# Fitting a minibinder to the autoproteolytic subunit of DNA polymerase V

An exposed β-strand next to a patch of aromatic and aliphatic side chains poses a double problem: a partner must satisfy backbone hydrogen bonds while covering an uneven, greasy surface bordered by charges. The target here, the autoproteolytic subunit of translesion error-prone DNA polymerase V from Pseudomonadota, presented such a site to a 79-residue minibinder. All structures and effects on binding came from computation, not from experiment.

Target sequence: MRWPVQAGFPSPAEDDQEPAIDLNALLVPHPEATFLLRVRGHSMTGAGIDDGDVLLVDKALTPSHGRIVIAVVDGEFTVKRLHLSGDGVRLEAANPDYAPIRFQDGQELQVWGVVTRVIKTL

Starting binder: PERYYRYRFRVYIDRDGRILVDVERLPASPREPILEYDADADGNVTLTFELNIPPGDPDALIRALDALIDEARALARAR

Predicted complex (target, then binder):
Amino acid sequence: MRWPVQAGFPSPAEDDQEPAIDLNALLVPHPEATFLLRVRGHSMTGAGIDDGDVLLVDKALTPSHGRIVIAVVDGEFTVKRLHLSGDGVRLEAANPDYAPIRFQDGQELQVWGVVTRVIKTL
Amino acid sequence: PERYYRYRFRVYIDRDGRILVDVERLPASPREPILEYDADADGNVTLTFELNIPPGDPDALIRALDALIDEARALARAR
């Protein structure tokens, strides 16, 4: 779905009384469940997430296939892409130096939240 | 294979209520758990929680972070 220009991005030529763009409303649908998290490590560089970036994490979203999530694996909070298939659950890095993490039957994937945005400081 | 790691959870909350979370895993330490509170002149609050946690208990890690976030929110409201 495309955001309408008048609703989310006011036209400078049409109405000086429209509110400024509310980035929180556009980017943060669940404010009380949304947090910023600083990235540590390099496992997701192929997805444009670099060490030191800040992630917008939404704890109200249900993790689904293909989403980037914050999970706890081997005692570490880590950012990975979630892969759900008929063959099982795995967490995939976007960096060929990192192997996928697979879960055996009976192991539970522990997700803290779903990553919706990357905030980079240029 | 470590039986424990030391985890440093930091929650920063600004005057507008925006929350930044940072979690760092460190080598285990014999030090007592640490809970520290700091506020600057601009009303920004930092809460630091540091303790040893077994790495095989991911629920404990999530609970610790979520509890620290709740505490930070409570301290910010009391200002």
């Amino acid at each position: 779905m495309r955001w309408p220009v008048q609703a989310g991005f006011p036209s400078p030529a049409e109405d000086d009384q429209e509110p400024a763009i509310d980035l929180n409303a556009l980017l943060v649908p669940h404010p009380e469940a949304t947090f910023l998290l600083r990235v540590r490590g390099h496992s997701m560089t192929g997805a444009g997430i670099d060490d030191g970036d800040v992630l917008l994490v939404d704890k109200a979203l249900t993790p689904s296939h293909g989403r980037i999530v914050i999970a706890v694996v081997d005692g570490e909070f880590t950012v990975k892409r979630l892969h759900l298939s008929g063959d099982g659950v795995r967490l995939e890095a976007a960096n060929p130096d990192y192997a996928p993490i697979r879960f055996q039957d009976g192991q539970e994937l522990q997700v803290w939240g779903v990553v919706t945005r990357v905030i980079k400081t240029l | 294979p470590e039986r424990y790691y030391r985890y440093r959870f930091r929650v920063y909350i600004d005057r507008d209520g925006r929350i930044l979370v940072d979690v760092e895993r460190l080598p285990a330490s014999p030090r007592e758990p640490i809970l520290e509170y700091d506020a600057d002149a601009d009303g920004n609050v930092t809460l630091t929680f540091e303790l040893n946690i077994p790495p095989g208990d991911p629920d404990a890690l999530i609970r610790a972070l979520d509890a620290l976030i709740d505490e930070a929110r409570a301290l910010a409201r009391a200002r």

In the starting model, the binder's second strand paired with the target's backbone at Leu36 and Arg38, while its helix lay across the target's Phe35, Val72, Phe77 and Trp112. Each trial made one change to the incumbent, the best design up to that point.

## Trial 1: I19L

I19L sharply reduced predicted binding. Ile19, on the binder's second strand, had rested against the target's Phe35 and made a backbone hydrogen bond with Leu36. The leucine variant could not be placed reliably on the target. Leucine is the same size but lacks the β-branch that suits a strand, so shape may have mattered.

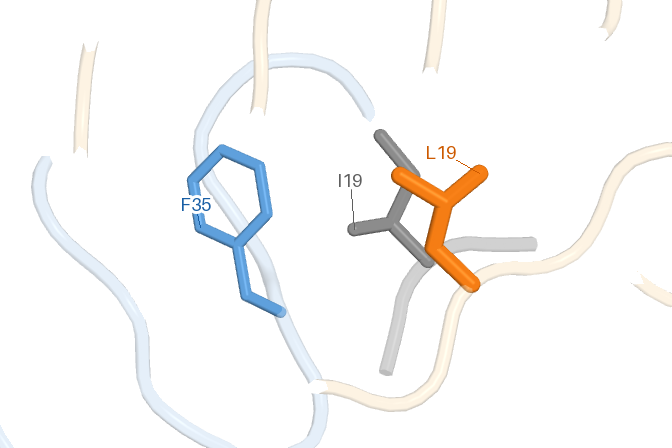
I19L is shown beside Phe35, with the old side chain gray, the new one orange and the target's residues blue. Dashes in these pictures mark polar contacts in a single prediction; the text counts only contacts that most of the models share.

## Trial 2: D66L

With D66L, predicted affinity fell steeply. Asp66, in the binder's helix, had formed a salt bridge with the target's Lys59 and a hydrogen bond with Trp112. Leucine can supply neither, which probably explains why no dependable binding arrangement emerged.

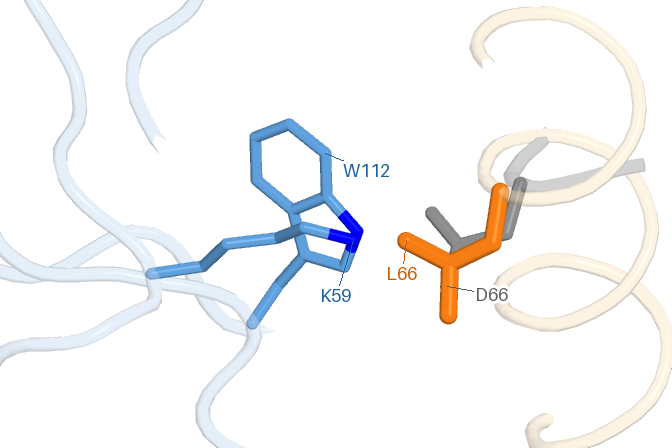
D66L is shown with the target's Lys59 and Trp112.

## Trial 3: R73G

Computed binding went down with R73G. Arg73, farther along the helix, had hydrogen-bonded to the backbone of the target's Glu32 and leaned on Phe35. Glycine has no side chain for either task and favors helices poorly. The variant's position on the target was uncertain.

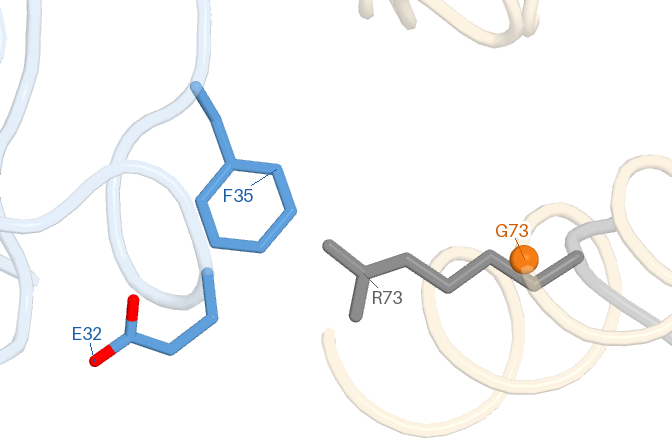
R73G is shown with the target's Glu32 and Phe35.

## Trial 4: R73H

R73H made the modelled interface deteriorate badly, again leaving the placement in doubt. Histidine can donate a hydrogen bond, but it is shorter, stiffer and usually uncharged. Its ring presumably could not reproduce arginine's reach to the target's Glu32 and Phe35.

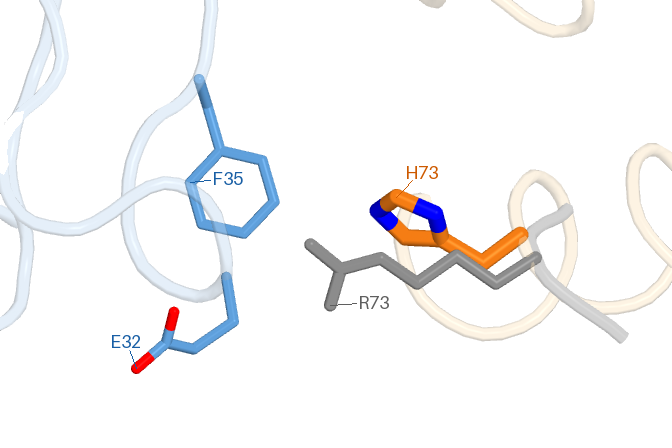
R73H is shown near the target's Glu32 and Phe35.

## Trial 5: R73A

R73A was predicted to diminish binding, and it too gave no trustworthy complex. Alanine suits a helix well, so helix stability alone seemed unlikely to explain the three losses here. They pointed instead to arginine's long, hydrogen-bonding side chain. The starting design remained the incumbent.

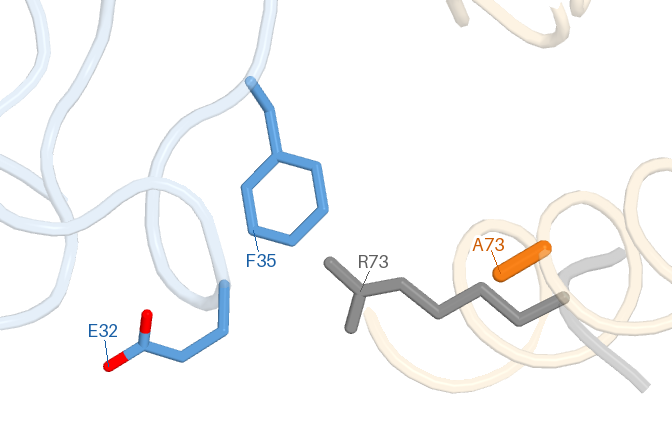
R73A is shown alongside the target's Glu32 and Phe35.

## Trial 6: Y12L

Y12L improved predicted binding and was carried forward. Neither tyrosine nor leucine at this position in the binder's first strand touched the target consistently. Elsewhere, the binder's Phe9 lost contact with the target's Phe77, Leu20 with Leu37, and Val21 its backbone hydrogen bond with Arg38. These contacts did not explain the gain, which may have arisen within the binder's own fold.

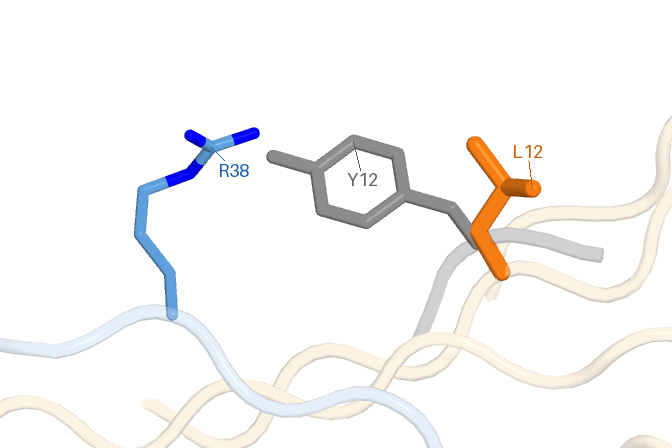
Y12L is shown with the target's Arg38.

## Trial 7: I19V

I19V left predicted binding essentially unchanged and was not kept. Valine preserved both the contact with the target's Phe35 and the backbone bond to Leu36. Since valine shares isoleucine's β-branch and leucine does not, branching appeared more important than size, although leucine had been tried on an earlier incumbent.

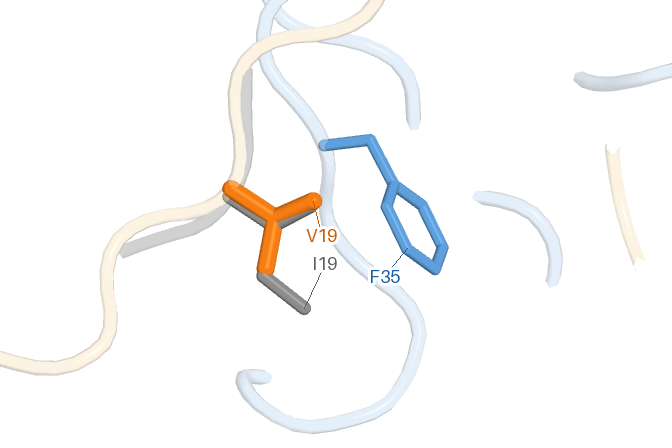
I19V is shown against the target's Phe35.

## Trial 8: P58A

Predicted affinity rose with P58A, and this variant became the incumbent. Alanine, near the start of the binder's helix, met the target's Val72 and Gln110 just as proline had. With the partners unchanged, the cause was unclear; removing proline's rigid ring may have let the helix settle more comfortably.

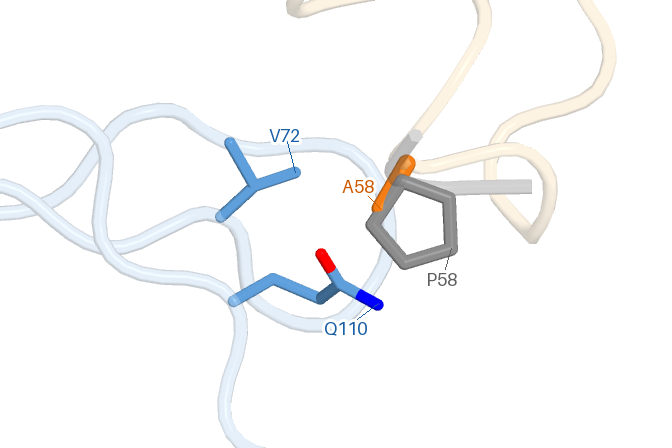
P58A is shown with the target's Val72 and Gln110.

## Trial 9: L61W

L61W sent computed binding far down. Leu61, in the binder's helix, had nestled against the target's Val72, Gly75 and Phe77. The tryptophan variant found no convincing position, suggesting that its double ring was too bulky for this space.

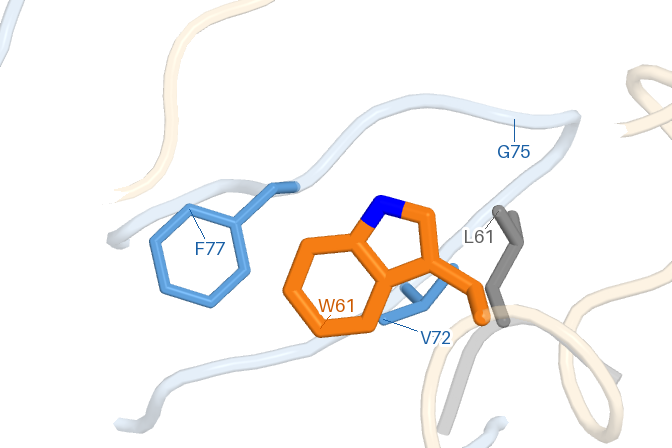
L61W is shown with the target's Val72, Gly75 and Phe77.

## Trial 10: I62L

The modelled interface deteriorated greatly with I62L. Leucine at this helical position kept isoleucine's target partners, Val72, Phe77 and Trp112. However, the binder's loop residue Pro55 lost its backbone hydrogen bond with the target's Gly75, while the binder's Val21 gained contact with Phe35. Moving one methyl group may have shifted how the binder sat.

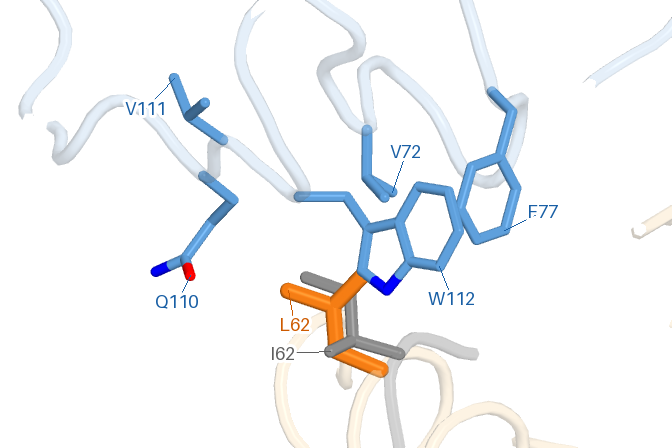
I62L is shown among the target's Val72, Phe77, Gln110, Val111 and Trp112.

## Trial 11: V21W

V21W reduced predicted binding. Val21, on the binder's pairing strand, had touched the target's Leu37 and Trp112. Tryptophan kept these contacts and the backbone bond to Leu36, and also reached the target's Phe35, Ile70 and Phe77. More contact did not mean a better fit, perhaps because the ring crowded the center of the interface.

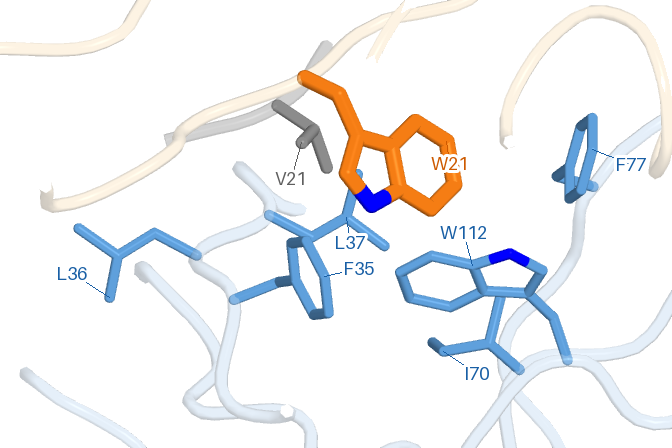
V21W is shown among the target's Phe35, Leu36, Leu37, Ile70, Phe77 and Trp112.

## Trial 12: L65V

L65V caused a large fall in predicted affinity. Valine still met the target's Phe77 and Trp112, as leucine had, but the binder's Ile69, one helical turn away, lost contact with Trp112. Being shorter and less suited to a helix, valine probably covered this aromatic pair less snugly.

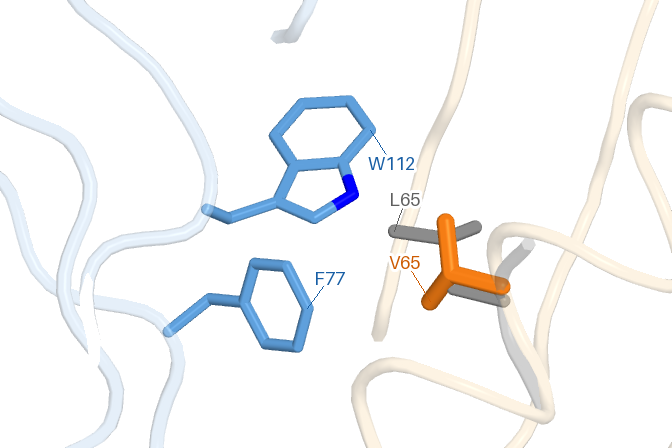
L65V is shown with the target's Phe77 and Trp112.

## Trial 13: I62W

I62W was predicted to diminish binding severely. Isoleucine had fitted against the target's Val72, Phe77 and Trp112, whereas tryptophan left the complex poorly defined. Both an isomer and a larger residue had now fared badly here, implying a space that was selective for shape.

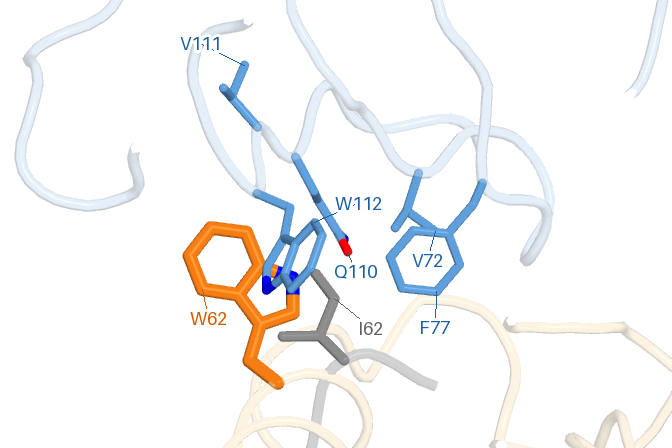
I62W is shown among the target's Val72, Phe77, Gln110, Val111 and Trp112.

## Trial 14: L20W

The modelled interface improved with L20W, which joined Y12L and P58A in the incumbent. Leucine had touched only the target's Leu36; tryptophan also reached Val54. The binder's Arg18 gained contact with Leu36, and its Val21 with Phe35. Neighboring side chains point to opposite faces of a strand, so position 20 probably had room that position 21 lacked, letting the ring cover more hydrophobic surface.

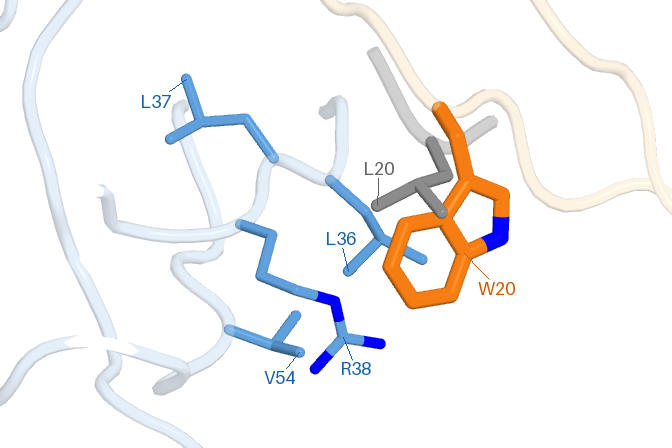
L20W is shown with the target's Leu36, Leu37, Arg38 and Val54.

## Trial 15: L61A

With L61A, computed binding went down. In this incumbent, leucine touched the target's Gly75 and Phe77; alanine reached only Phe77. The binder's Tyr5 and Tyr7 gained contacts with Gly75 and Phe77, respectively, but its Val21 lost Leu37 and its Pro55 lost the backbone bond to Gly75. The methyl group apparently left a gap that rearrangement could not make good.

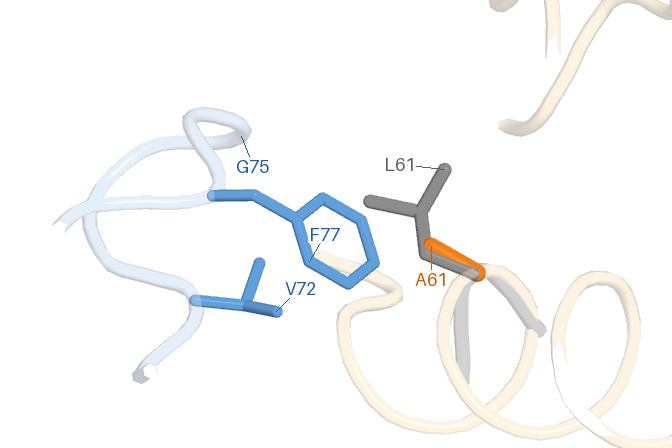
L61A is shown with the target's Val72, Gly75 and Phe77.

## Trial 16: A60G

A60G made no appreciable difference to predicted binding, and the incumbent stood. Neither residue at this helical position made lasting contact with the target, so the lost methyl group presumably contributed little.

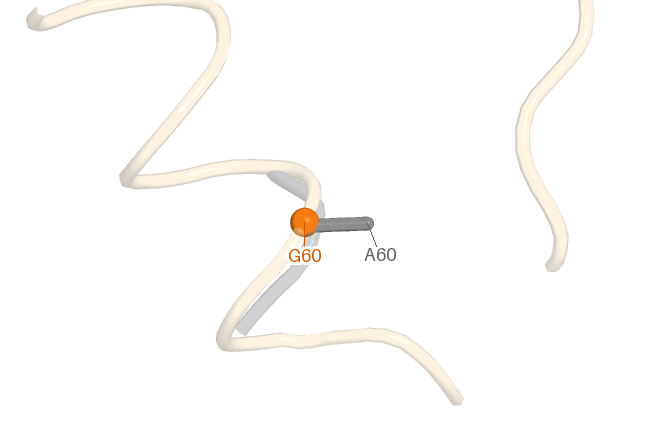
A60G is shown with no target residue close enough to be drawn.

## Trial 17: D59A

Predicted affinity held steady with D59A, which was not adopted. Aspartate and alanine, early in the binder's helix, each only grazed the target's Gln110. Unlike the binder's Asp66, this carboxylate had no salt bridge across the interface to lose.

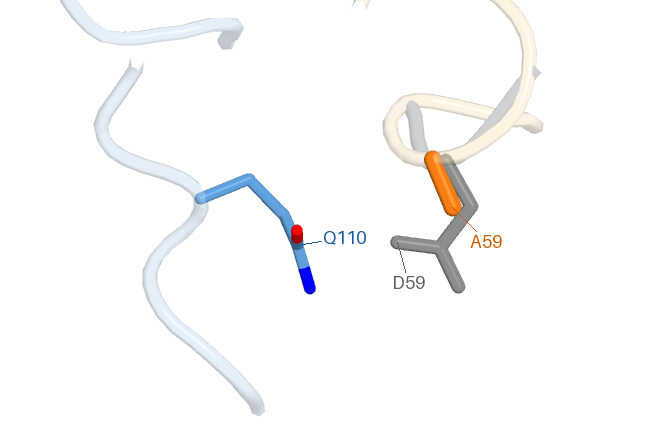
D59A is shown near the target's Gln110.

## Trial 18: L61N

L61N greatly reduced predicted binding. Asparagine retained leucine's contacts with the target's Gly75 and Phe77 and added a hydrogen bond to the Gly75 backbone, while the binder's Arg25 lost its bond to the backbone of the target's Asp74. Burying a polar amide probably cost more than the new bond repaid. Together, the three variants suggested that position 61 needed a medium-sized hydrophobic side chain.

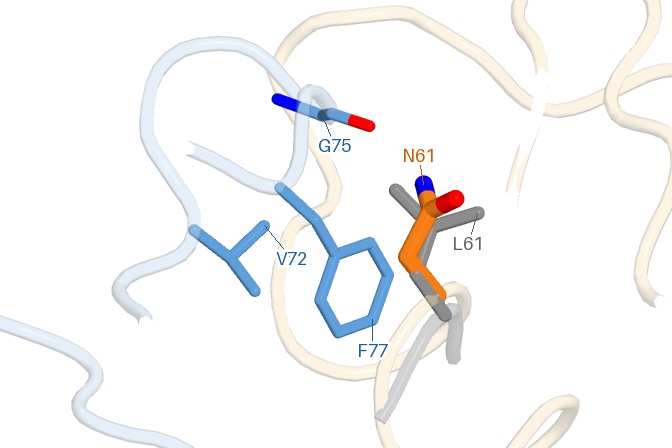
L61N is shown with the target's Val72, Gly75 and Phe77.

## Trial 19: E24D

E24D left computed binding about level and was not retained. Glutamate, on the binder's second strand, had only brushed the target's Arg40; aspartate formed a salt bridge with it, while the binder's Val21 lost contact with Phe35. The effects may have cancelled, or the bridge may have added little because the binder's Asp22 already engaged Arg40.

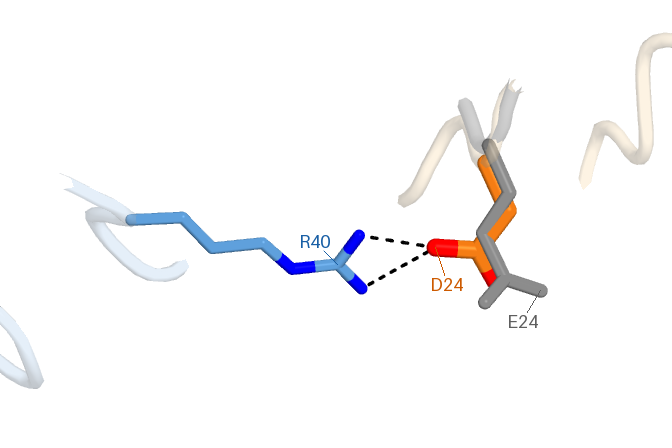
E24D is shown with the target's Arg40.

## The resulting design

The best design carried Y12L, P58A and L20W. Its predicted binding was far better than the starting design's, and its interface was modelled with confidence.

Final binder: PERYYRYRFRVLIDRDGRIWVDVERLPASPREPILEYDADADGNVTLTFELNIPPGDADALIRALDALIDEARALARAR

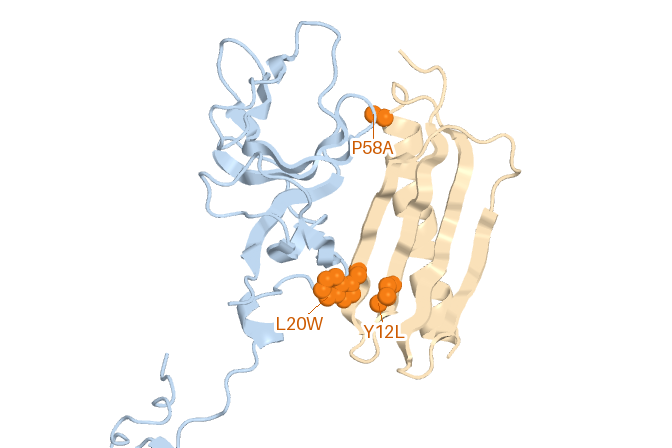
The whole final complex is shown with the target pale blue, the binder pale orange and the side chains that differ from the start as orange spheres.

## What the target asks of a binder

The predictions favored a strand paired with the target's Leu36, carrying β-branched isoleucine or valine at binder position 19, tryptophan at 20 to span Leu36 and Val54, and compact valine at 21. In the helix, they favored Leu61, Ile62 and Leu65 over the patch formed by the target's Val72, Phe77 and Trp112, with alanine at binder position 58. The binder's Ile69 extended this cover to Phe35 but was never varied.

At the rim, the models preferred the binder's Asp66 for the target's Lys59 and Trp112, and Arg73 for Glu32 and Phe35. Binder positions 24, 59 and 60 tolerated the changes tried, and leucine was preferred to tyrosine at 12 for reasons that remained unclear.

The predictions argued against tryptophan at binder positions 21, 61 and 62, smaller side chains at 61 and 65, a polar one at 61, and removal of the charges at 66 and 73. Even exchanging isoleucine for leucine was costly at 19 and 62. Added bulk helped only at position 20, on the strand face opposite the closely fitted core.